Shaping a nanobody against a Kairosalinivirus tail assembly chaperone

The starting design is a nanobody (VHH) that sits against helices and adjoining loops of a Kairosalinivirus tail assembly chaperone, possibly one domain of that protein. Nothing here is measured: the structures are predicted, and every effect rests on a computed score for the interface.

Target: MADYEIQGYEFNLVPRTKANIDSVQSIIEDNEEKRRKMIQFVQDLAEDKDDPTDLDTDEAEAKAKEELGYAEVMNQWELRRAIFKEALSGPTDQLDMEQVTWDQLEEVRTDFLPPSMRYLDVLDAS

Starting nanobody: EVQLVESGGGLVQAGGSLRLSCVASGITSDLIFLAWYRQPPGNERDWVATILDEKPFYADSVKGRFTVSRDNAKNTLYLQMNSLEPEDTATYYCWDQRNKIWGQGTLVTVSS

This is the structural model for those sequences.
């Protein structure tokens, strides 16, 4: 019996071995490190302004990503989709990810990760 | 959609204190960039304070007297105003830099 059926495909959680939990956790930790460095870069730019709202936020973030050499900082949807794909065994590449709901993403994340590892930023999309 | 609702304005005597709140809903950004502005009667809207993620910034006129903070669990931005002066009389607005959204404002009147 599959753990999930999504869009007509069957999926199971990967085993909760230390290696598999660490793999998912490293996705979260790597993204948080990139996010913190990007935020610090934007904050440093804001300190050069009399009024920080003179800063073009989109341009500042783009410059931060270029200067820091990061491909992307994932938003809360992208992060949860990355976790979802790493935590599942099955044909995730067959899914229309735009039709996977927030609730489905959260179910897999919370089913897979131990409670102490489930915390993400409180200003998420939901 | 993003909505900002200010509260906490009122009449206060010079030297007094007041705390403004801005309840934010619908914010989904991974970068929090929120600000307080104020518009004195008959004047332009002036920047007061900003919070960029967790780092505060202040206009020179309010440094040491005002403190901006946020409570993520309540999706709320605060402005603690101490040592108020009649010159602080204004309508105070919350601003979301990323989404370019203003709140409706809350009136603060400081009497001598």
């Amino acid at each position: 019996m599959a753990d999930y059926e999504i869009q007509g495909y069957e999926f199971n959680l990967v085993p909760r071995t230390k290696a598999n939990i660490d793999s998912v956790q490293s996705i979260i930790e790597d993204n948080e490190e990139k996010r913190r460095k990007m935020i610090q870069f934007v904050q440093d730019l804001a300190e050069d302004k009399d009024d920080p709202t003179d800063l073009d936020t989109d341009e500042a973030e783009a410059k931060a990503k270029e200067e820091l050499g990061y491909a992307e900082v994932m938003n809360q949807w992208e992060l949860r989709r990355a976790i979802f794909k790493e935590a599942l065994s099955g044909p995730t590449d067959q899914l229309d990810m735009e039709q996977v709901t927030w609730d489905q993403l959260e179910e897999v994340r919370t089913d897979f990760l131990p409670p102490s590892m489930r915390y993400l930023d409180v200003l998420d999309a939901s | 959609e993003v909505q900002l609702v200010e509260s906490g304005g009122g009449l206060v005597q010079a030297g007094g204190s007041l705390r403004l709140s801005c309840v934010a809903s619908g914010i989904t950004s991974d970068l929090i960039f929120l600000a307080w502005y104020r518009q004195p009667p008959g004047n332009e809207r002036d920047w007061v304070a900003t919070i960029l993620d967790e780092k505060p910034f202040y206009a020179d006129s309010v440094k040491g007297r005002f403190t901006v903070s946020r409570d993520n669990a309540k999706n709320t931005l605060y402005l603690q105003m101490n040592s108020l002066e009649p010159e602080d009389t204004a309508t105070y607005y919350c601003w979301d830099q990323r989404n370019k959204i203003w709140g409706q404002g809350t009136l603060v009147t400081v009497s001598s």

Numbering runs sequentially along each chain, without an antibody scheme. The binder's CDR1 and CDR2 lie along the target helix bearing Arg35, Ile39, Gln43 and Glu47. Framework residues meet target Asp51 to Thr53, and CDR3 reaches target Leu55 to Glu61. Each round mutates the incumbent, the best binder so far.

1. What does Leu31Ile do in CDR1? Result: it is predicted to be neutral, and the start remains the incumbent. Leucine touches target Ile39; its isomer isoleucine adds Met38 and Glu61, with no clear benefit.

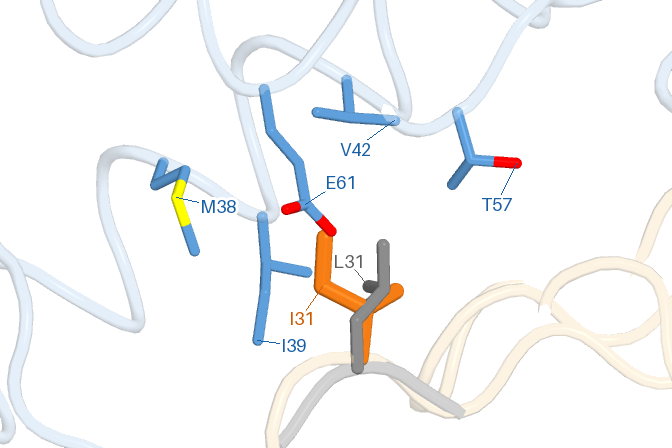
Leu31Ile near target Met38, Ile39 and Glu61, with the old side chain gray, the new one orange and the target blue. Throughout, dashed lines are the polar contacts of just the one model drawn; only those that persist from model to model count as bonds in the text.

2. How does Leu31Ile/Leu52Phe/Glu54Asp fare? Result: it is inferior by the score and dropped. No reliable pose emerges. Since Leu31Ile alone is harmless, suspicion falls on CDR2, where an aromatic ring may crowd target Val42 and Gln43, though Glu54Asp cannot be excluded.

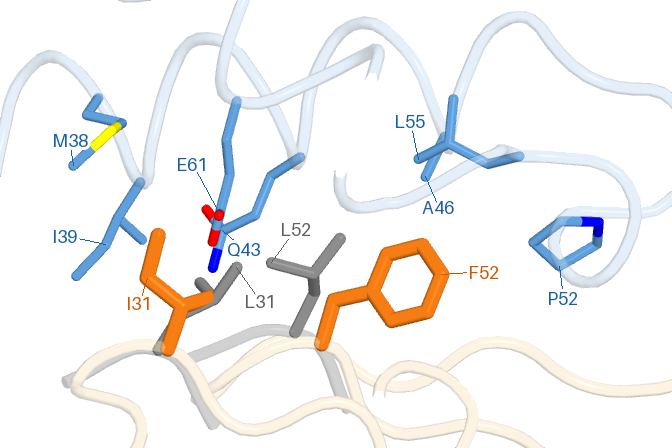
Leu52Phe and Leu31Ile near target Ile39, Gln43 and Ala46.

3. What about Thr28Gln/Phe33Tyr/Phe57Tyr? Result: the set is predicted to be strongly deleterious. Both phenylalanines rest on target Pro52 in the incumbent, and added hydroxyls may be hard to bury there. Without a trustworthy pose, this is conjecture.

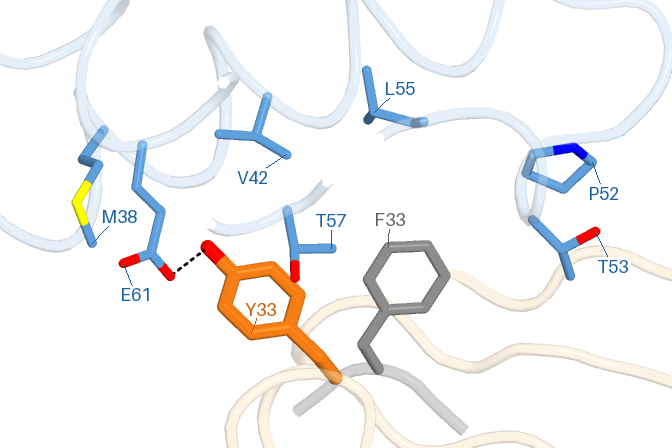
Phe33Tyr near target Pro52, Thr53 and Thr57.

4. What follows from Phe57Ile in CDR2? Result: it is predicted to be harmful. The ring spans target Ala46, Glu47 and Pro52, while isoleucine misses the proline. New hydrogen bonds elsewhere apparently cannot compensate.

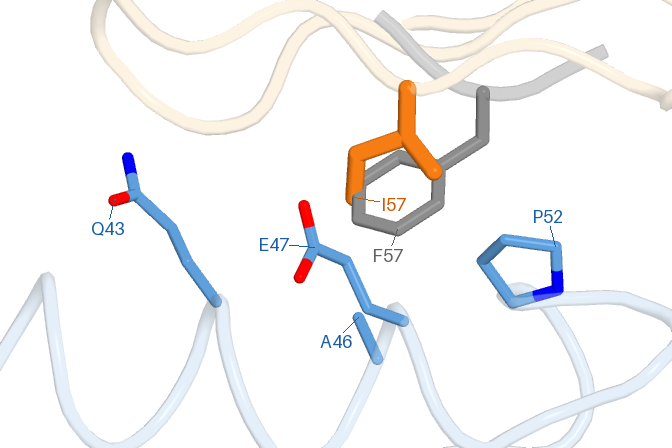
Phe57Ile near target Ala46, Glu47 and Pro52.

5. How does Asp30Asn/Leu52Val compare? Result: superior by the score, it becomes the incumbent. Asp30 offers a backbone hydrogen bond to target Arg35; neutral Asn30 instead lies against Arg35 and Val73 and bonds to the Met74 backbone. Binder Val52 keeps target Gln43 but releases Val42, which binder Leu31 picks up. Either mutation could be responsible.

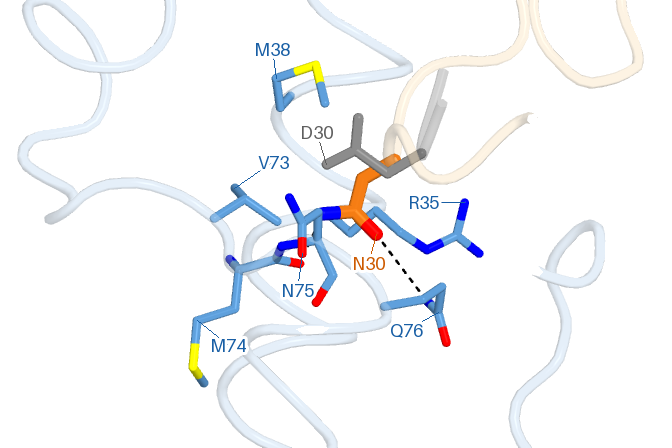
Asp30Asn near target Arg35, Val73 and Met74.

6. What happens with Thr28Ile/Asp53Tyr/Phe57Asn? Result: it is far inferior by the score and yields no dependable pose. It removes both the binder's salt bridge to target Arg35 and the ring covering target Pro52, either a plausible cause.

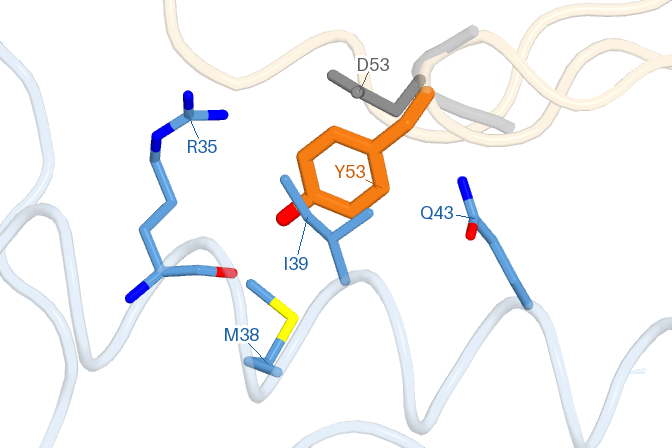
Asp53Tyr, laid onto the earlier design's pose, near target Arg35 and Ile39.

7. And Leu31Ile/Phe33Ile/Val52Ile? Result: the trio is predicted to be beneficial and is carried forward. Binder Ile52 regains target Val42, and Ile31 rests on target Met38 and Ile39. Ile33 keeps only target Thr57 of phenylalanine's wider footprint. Branched hydrocarbon side chains may fit this largely nonpolar face better together, but none earns individual credit.

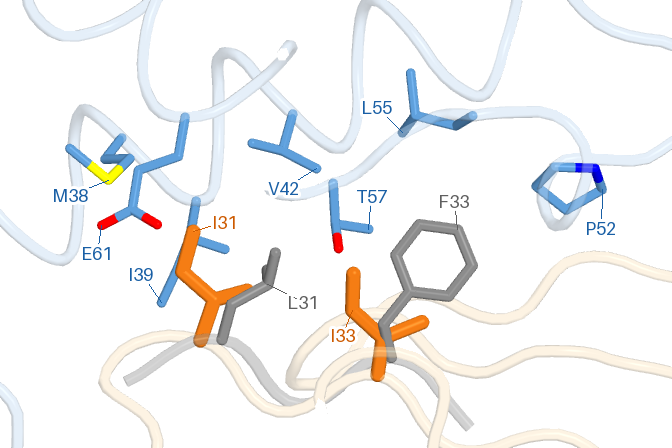
Leu31Ile and Phe33Ile near target Met38, Ile39 and Thr57.

8. What does Gln97Asn do in CDR3? Result: it is predicted to be helpful, giving a new incumbent. The amide, one carbon shorter, keeps its hydrogen bond to the target's Leu55 backbone, adds one to Thr57 and nestles against Thr53. Shorter reach seems to align it better with these polar partners.

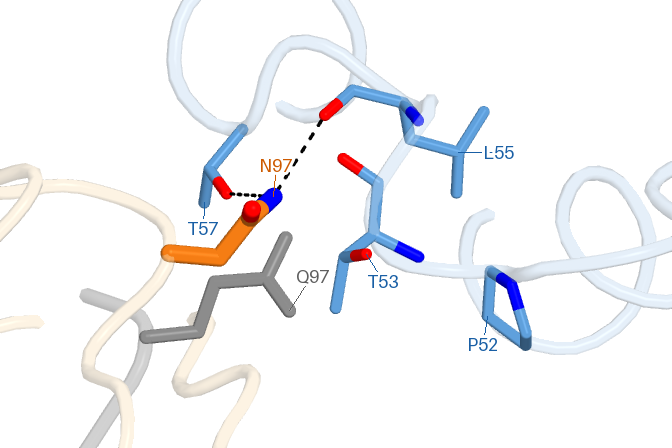
Gln97Asn near target Thr53, Leu55 and Thr57.

9. Where does Asn30Gly/Ile31Leu/Asn97Gln lead? Result: it is predicted to be very harmful. Glycine has no side chain to bond with the backbone of target Val73 and Met74. Leucine loses target Met38 and Ile39, and glutamine loses the bond to target Thr57. All three losses may contribute.

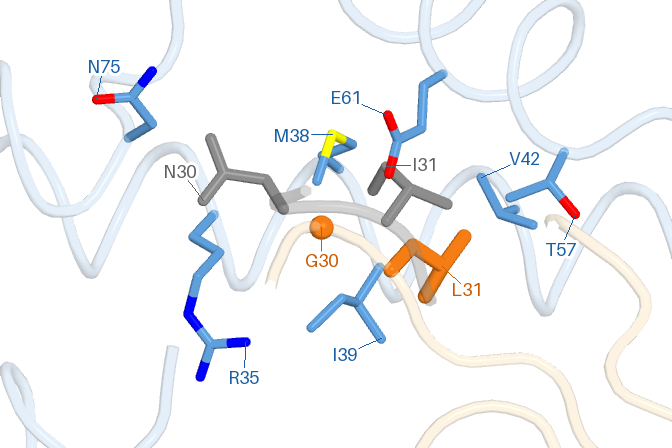
Ile31Leu and Asn30Gly near target Arg35, Met38 and Ile39.

10. How about Ile31Phe/Asn97Glu? Result: the pair is inferior by the score. Phenylalanine retains most of isoleucine's partners, but glutamate loses both of asparagine's hydrogen bonds, to target Leu55 and Thr57. A carboxylate cannot donate hydrogen bonds as an amide does, which may matter here.

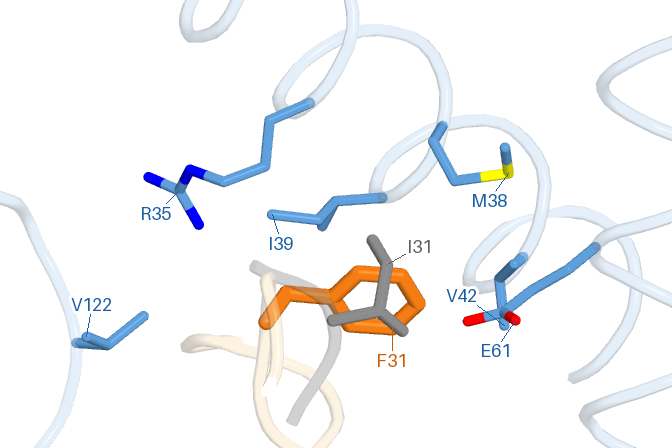
Ile31Phe near target Met38, Ile39 and Val42, with the old binder laid onto the new pose.

11. What comes of Ile31Lys/Thr50Leu/Asn97Tyr? Result: the prediction is strongly deleterious. The binder shifts, and lysine finds no stable partner, perhaps because its charge suits the Met38 and Ile39 patch of the target poorly. Tyrosine touches target Thr53 and Thr57 without hydrogen bonding, while position 50 still meets target Pro52.

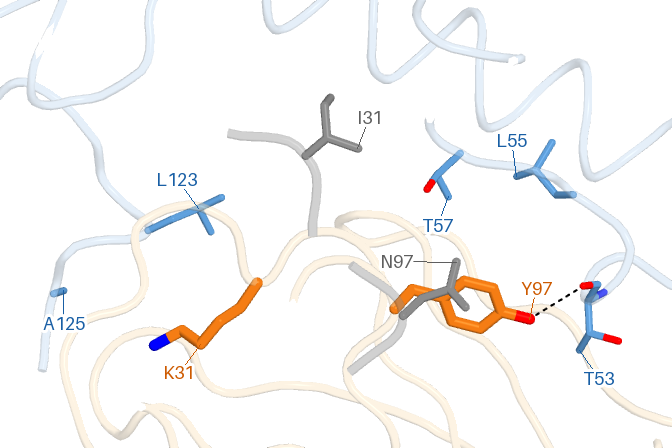
Ile31Lys and Asn97Tyr near target Thr53, Thr57 and Leu123, with the old binder laid onto the new pose.

12. How does Ile31Thr/Asp53Glu perform? Result: it is far inferior by the score. Glutamate forms a salt bridge with target Arg35, but the pose moves and threonine makes no lasting contact. Being smaller and more polar than isoleucine, it probably anchors CDR1 poorly.

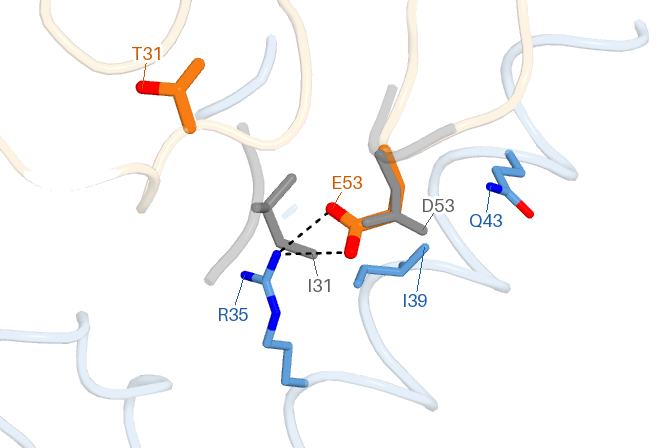
Ile31Thr and Asp53Glu near target Arg35 and Ile39, with the old binder laid onto the new pose.

13. What of Asn30Tyr/Phe57Val? Result: it is predicted to be deleterious. Tyrosine lies against target Arg35, Met38 and Val73 but gives up asparagine's bonds to the loop backbone. Valine reaches only target Pro52, leaving Ala46 and Glu47. Either loss could explain the decline.

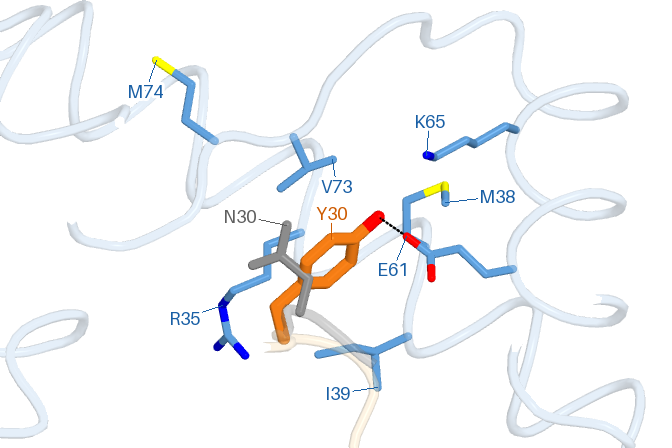
Asn30Tyr near target Arg35, Met38 and Val73.

14. What does Gly26Phe/Ile33Asn/Asp53Pro bring? Result: it is predicted to be severely harmful. Phe26 finds target Trp102, Asn33 hydrogen bonds to target Thr57, and binder Pro53 adds target Gln43. Yet the pose shifts, and Asn30 loses its bond to target Val73. Removing glycine and adding proline both restrict a backbone, so the loops may be strained.

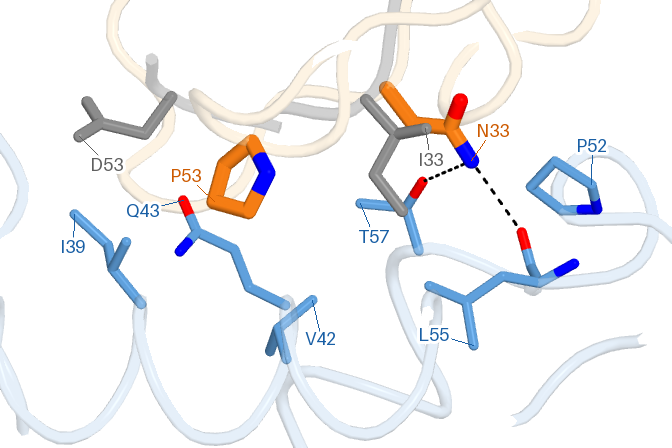
Ile33Asn and Asp53Pro near target Ile39, Gln43 and Thr57.

15. And Thr28Arg/Asp53Glu/Phe57Leu? Result: by the score it is much inferior. Arginine leaves target Trp77 and pairs with Glu98, though close to the like-charged Arg81. Binder Glu53 bridges to target Arg35, while leucine keeps only target Pro52. The new salt bridges evidently do not offset the losses.

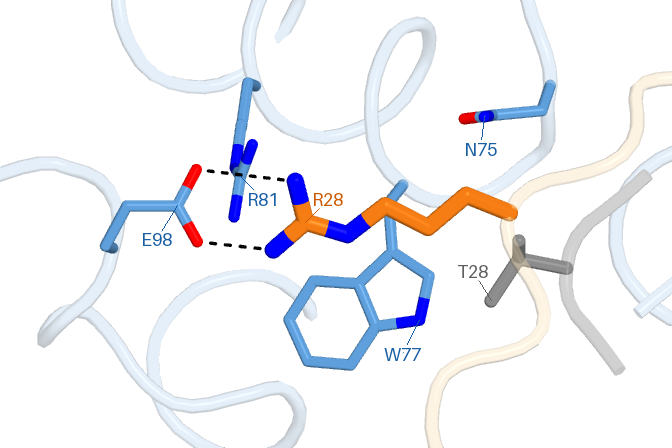
Thr28Arg near target Trp77, Arg81 and Glu98.

16. How does Thr50Ile/Asp53Glu/Arg98Val fare? Result: it is predicted to be neutral, so the incumbent stays. Valine forfeits arginine's salt bridges to target Asp58 and Glu61. Meanwhile isoleucine adds target Thr53, and glutamate pairs with target Arg35, where aspartate sits near the like-charged target Asp121. These effects may cancel, and Asp53Glu looks an unlikely sole culprit in rounds 12 and 15.

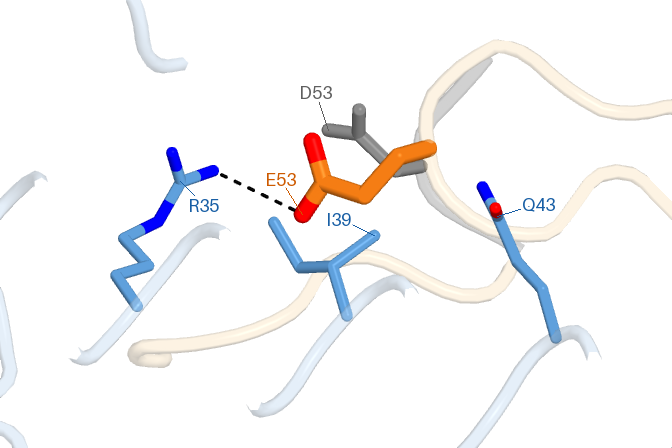
Asp53Glu near target Arg35, Ile39 and Gln43.

17. What happens with Ile33His/Ile52Thr? Result: it is predicted to be highly deleterious. Histidine adds a bond to the target's Pro52 backbone, and threonine trades target Val42 for Ala46. The contacts alone hardly explain so large a drop; burying polar groups in place of hydrocarbon may be costly.

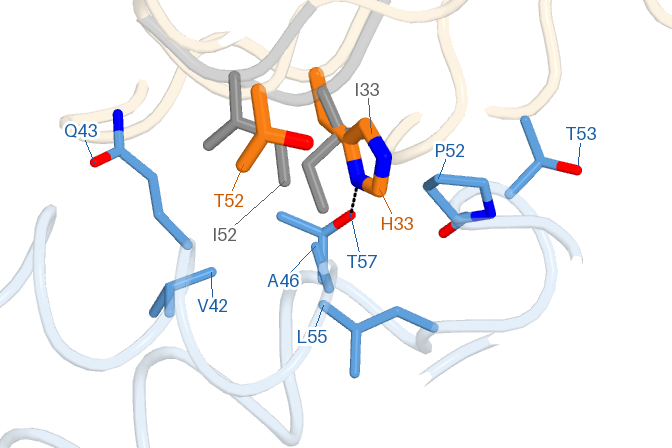
Ile33His and Ile52Thr near target Val42, Ala46 and Pro52.

18. What does Phe57Leu do by itself? Result: it is far inferior by the score. Leucine keeps target Glu47 and Pro52 but loses Ala46, and several CDR1 contacts vanish. As round 4 suggests, the broad ring may steady the whole binder.

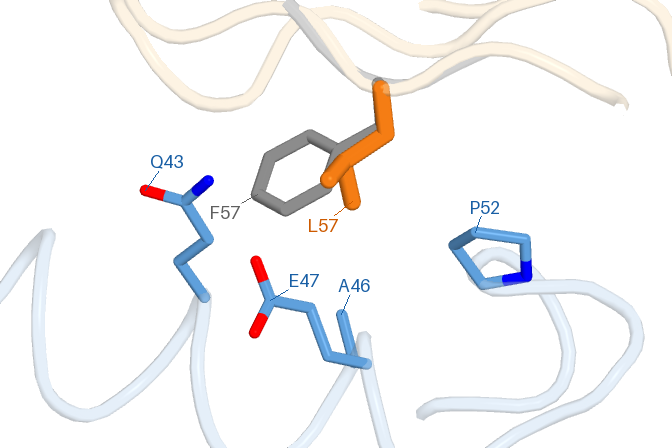
Phe57Leu near target Ala46, Glu47 and Pro52, with the old binder laid onto the new pose.

The best design is the incumbent from round 8, carrying Asp30Asn/Leu31Ile/Phe33Ile/Leu52Ile/Gln97Asn. It is far superior to the start by the score, and its interface is predicted with confidence.

Final nanobody: EVQLVESGGGLVQAGGSLRLSCVASGITSNIIILAWYRQPPGNERDWVATIIDEKPFYADSVKGRFTVSRDNAKNTLYLQMNSLEPEDTATYYCWDNRNKIWGQGTLVTVSS

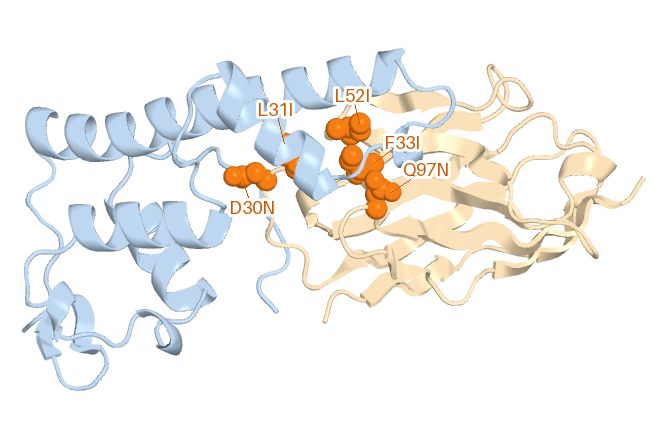
The final complex, target pale blue and binder pale orange, with side chains that differ from the start as orange spheres.

What does this target want? The predictions favor phenylalanine at binder position 57, across target Ala46, Glu47 and Pro52, and asparagine at 97, bonding to target Leu55 and Thr57. Single mutations support both. From combined mutations, they also favor isoleucines at binder positions 31, 33 and 52, against the target's Met38 to Gln43 face and Thr57, and asparagine at 30 for the backbone of target Val73 and Met74. Binder Tyr37, Trp47 and Lys55 contribute contacts but are untested.

The predictions disfavor smaller side chains at binder position 57 and, less certainly, polar ones at 31, 33 and 52 or loss of the amides at 30 and 97. Extra salt bridges and hydrogen bonds are not expected to rescue a design that gives up this close fit.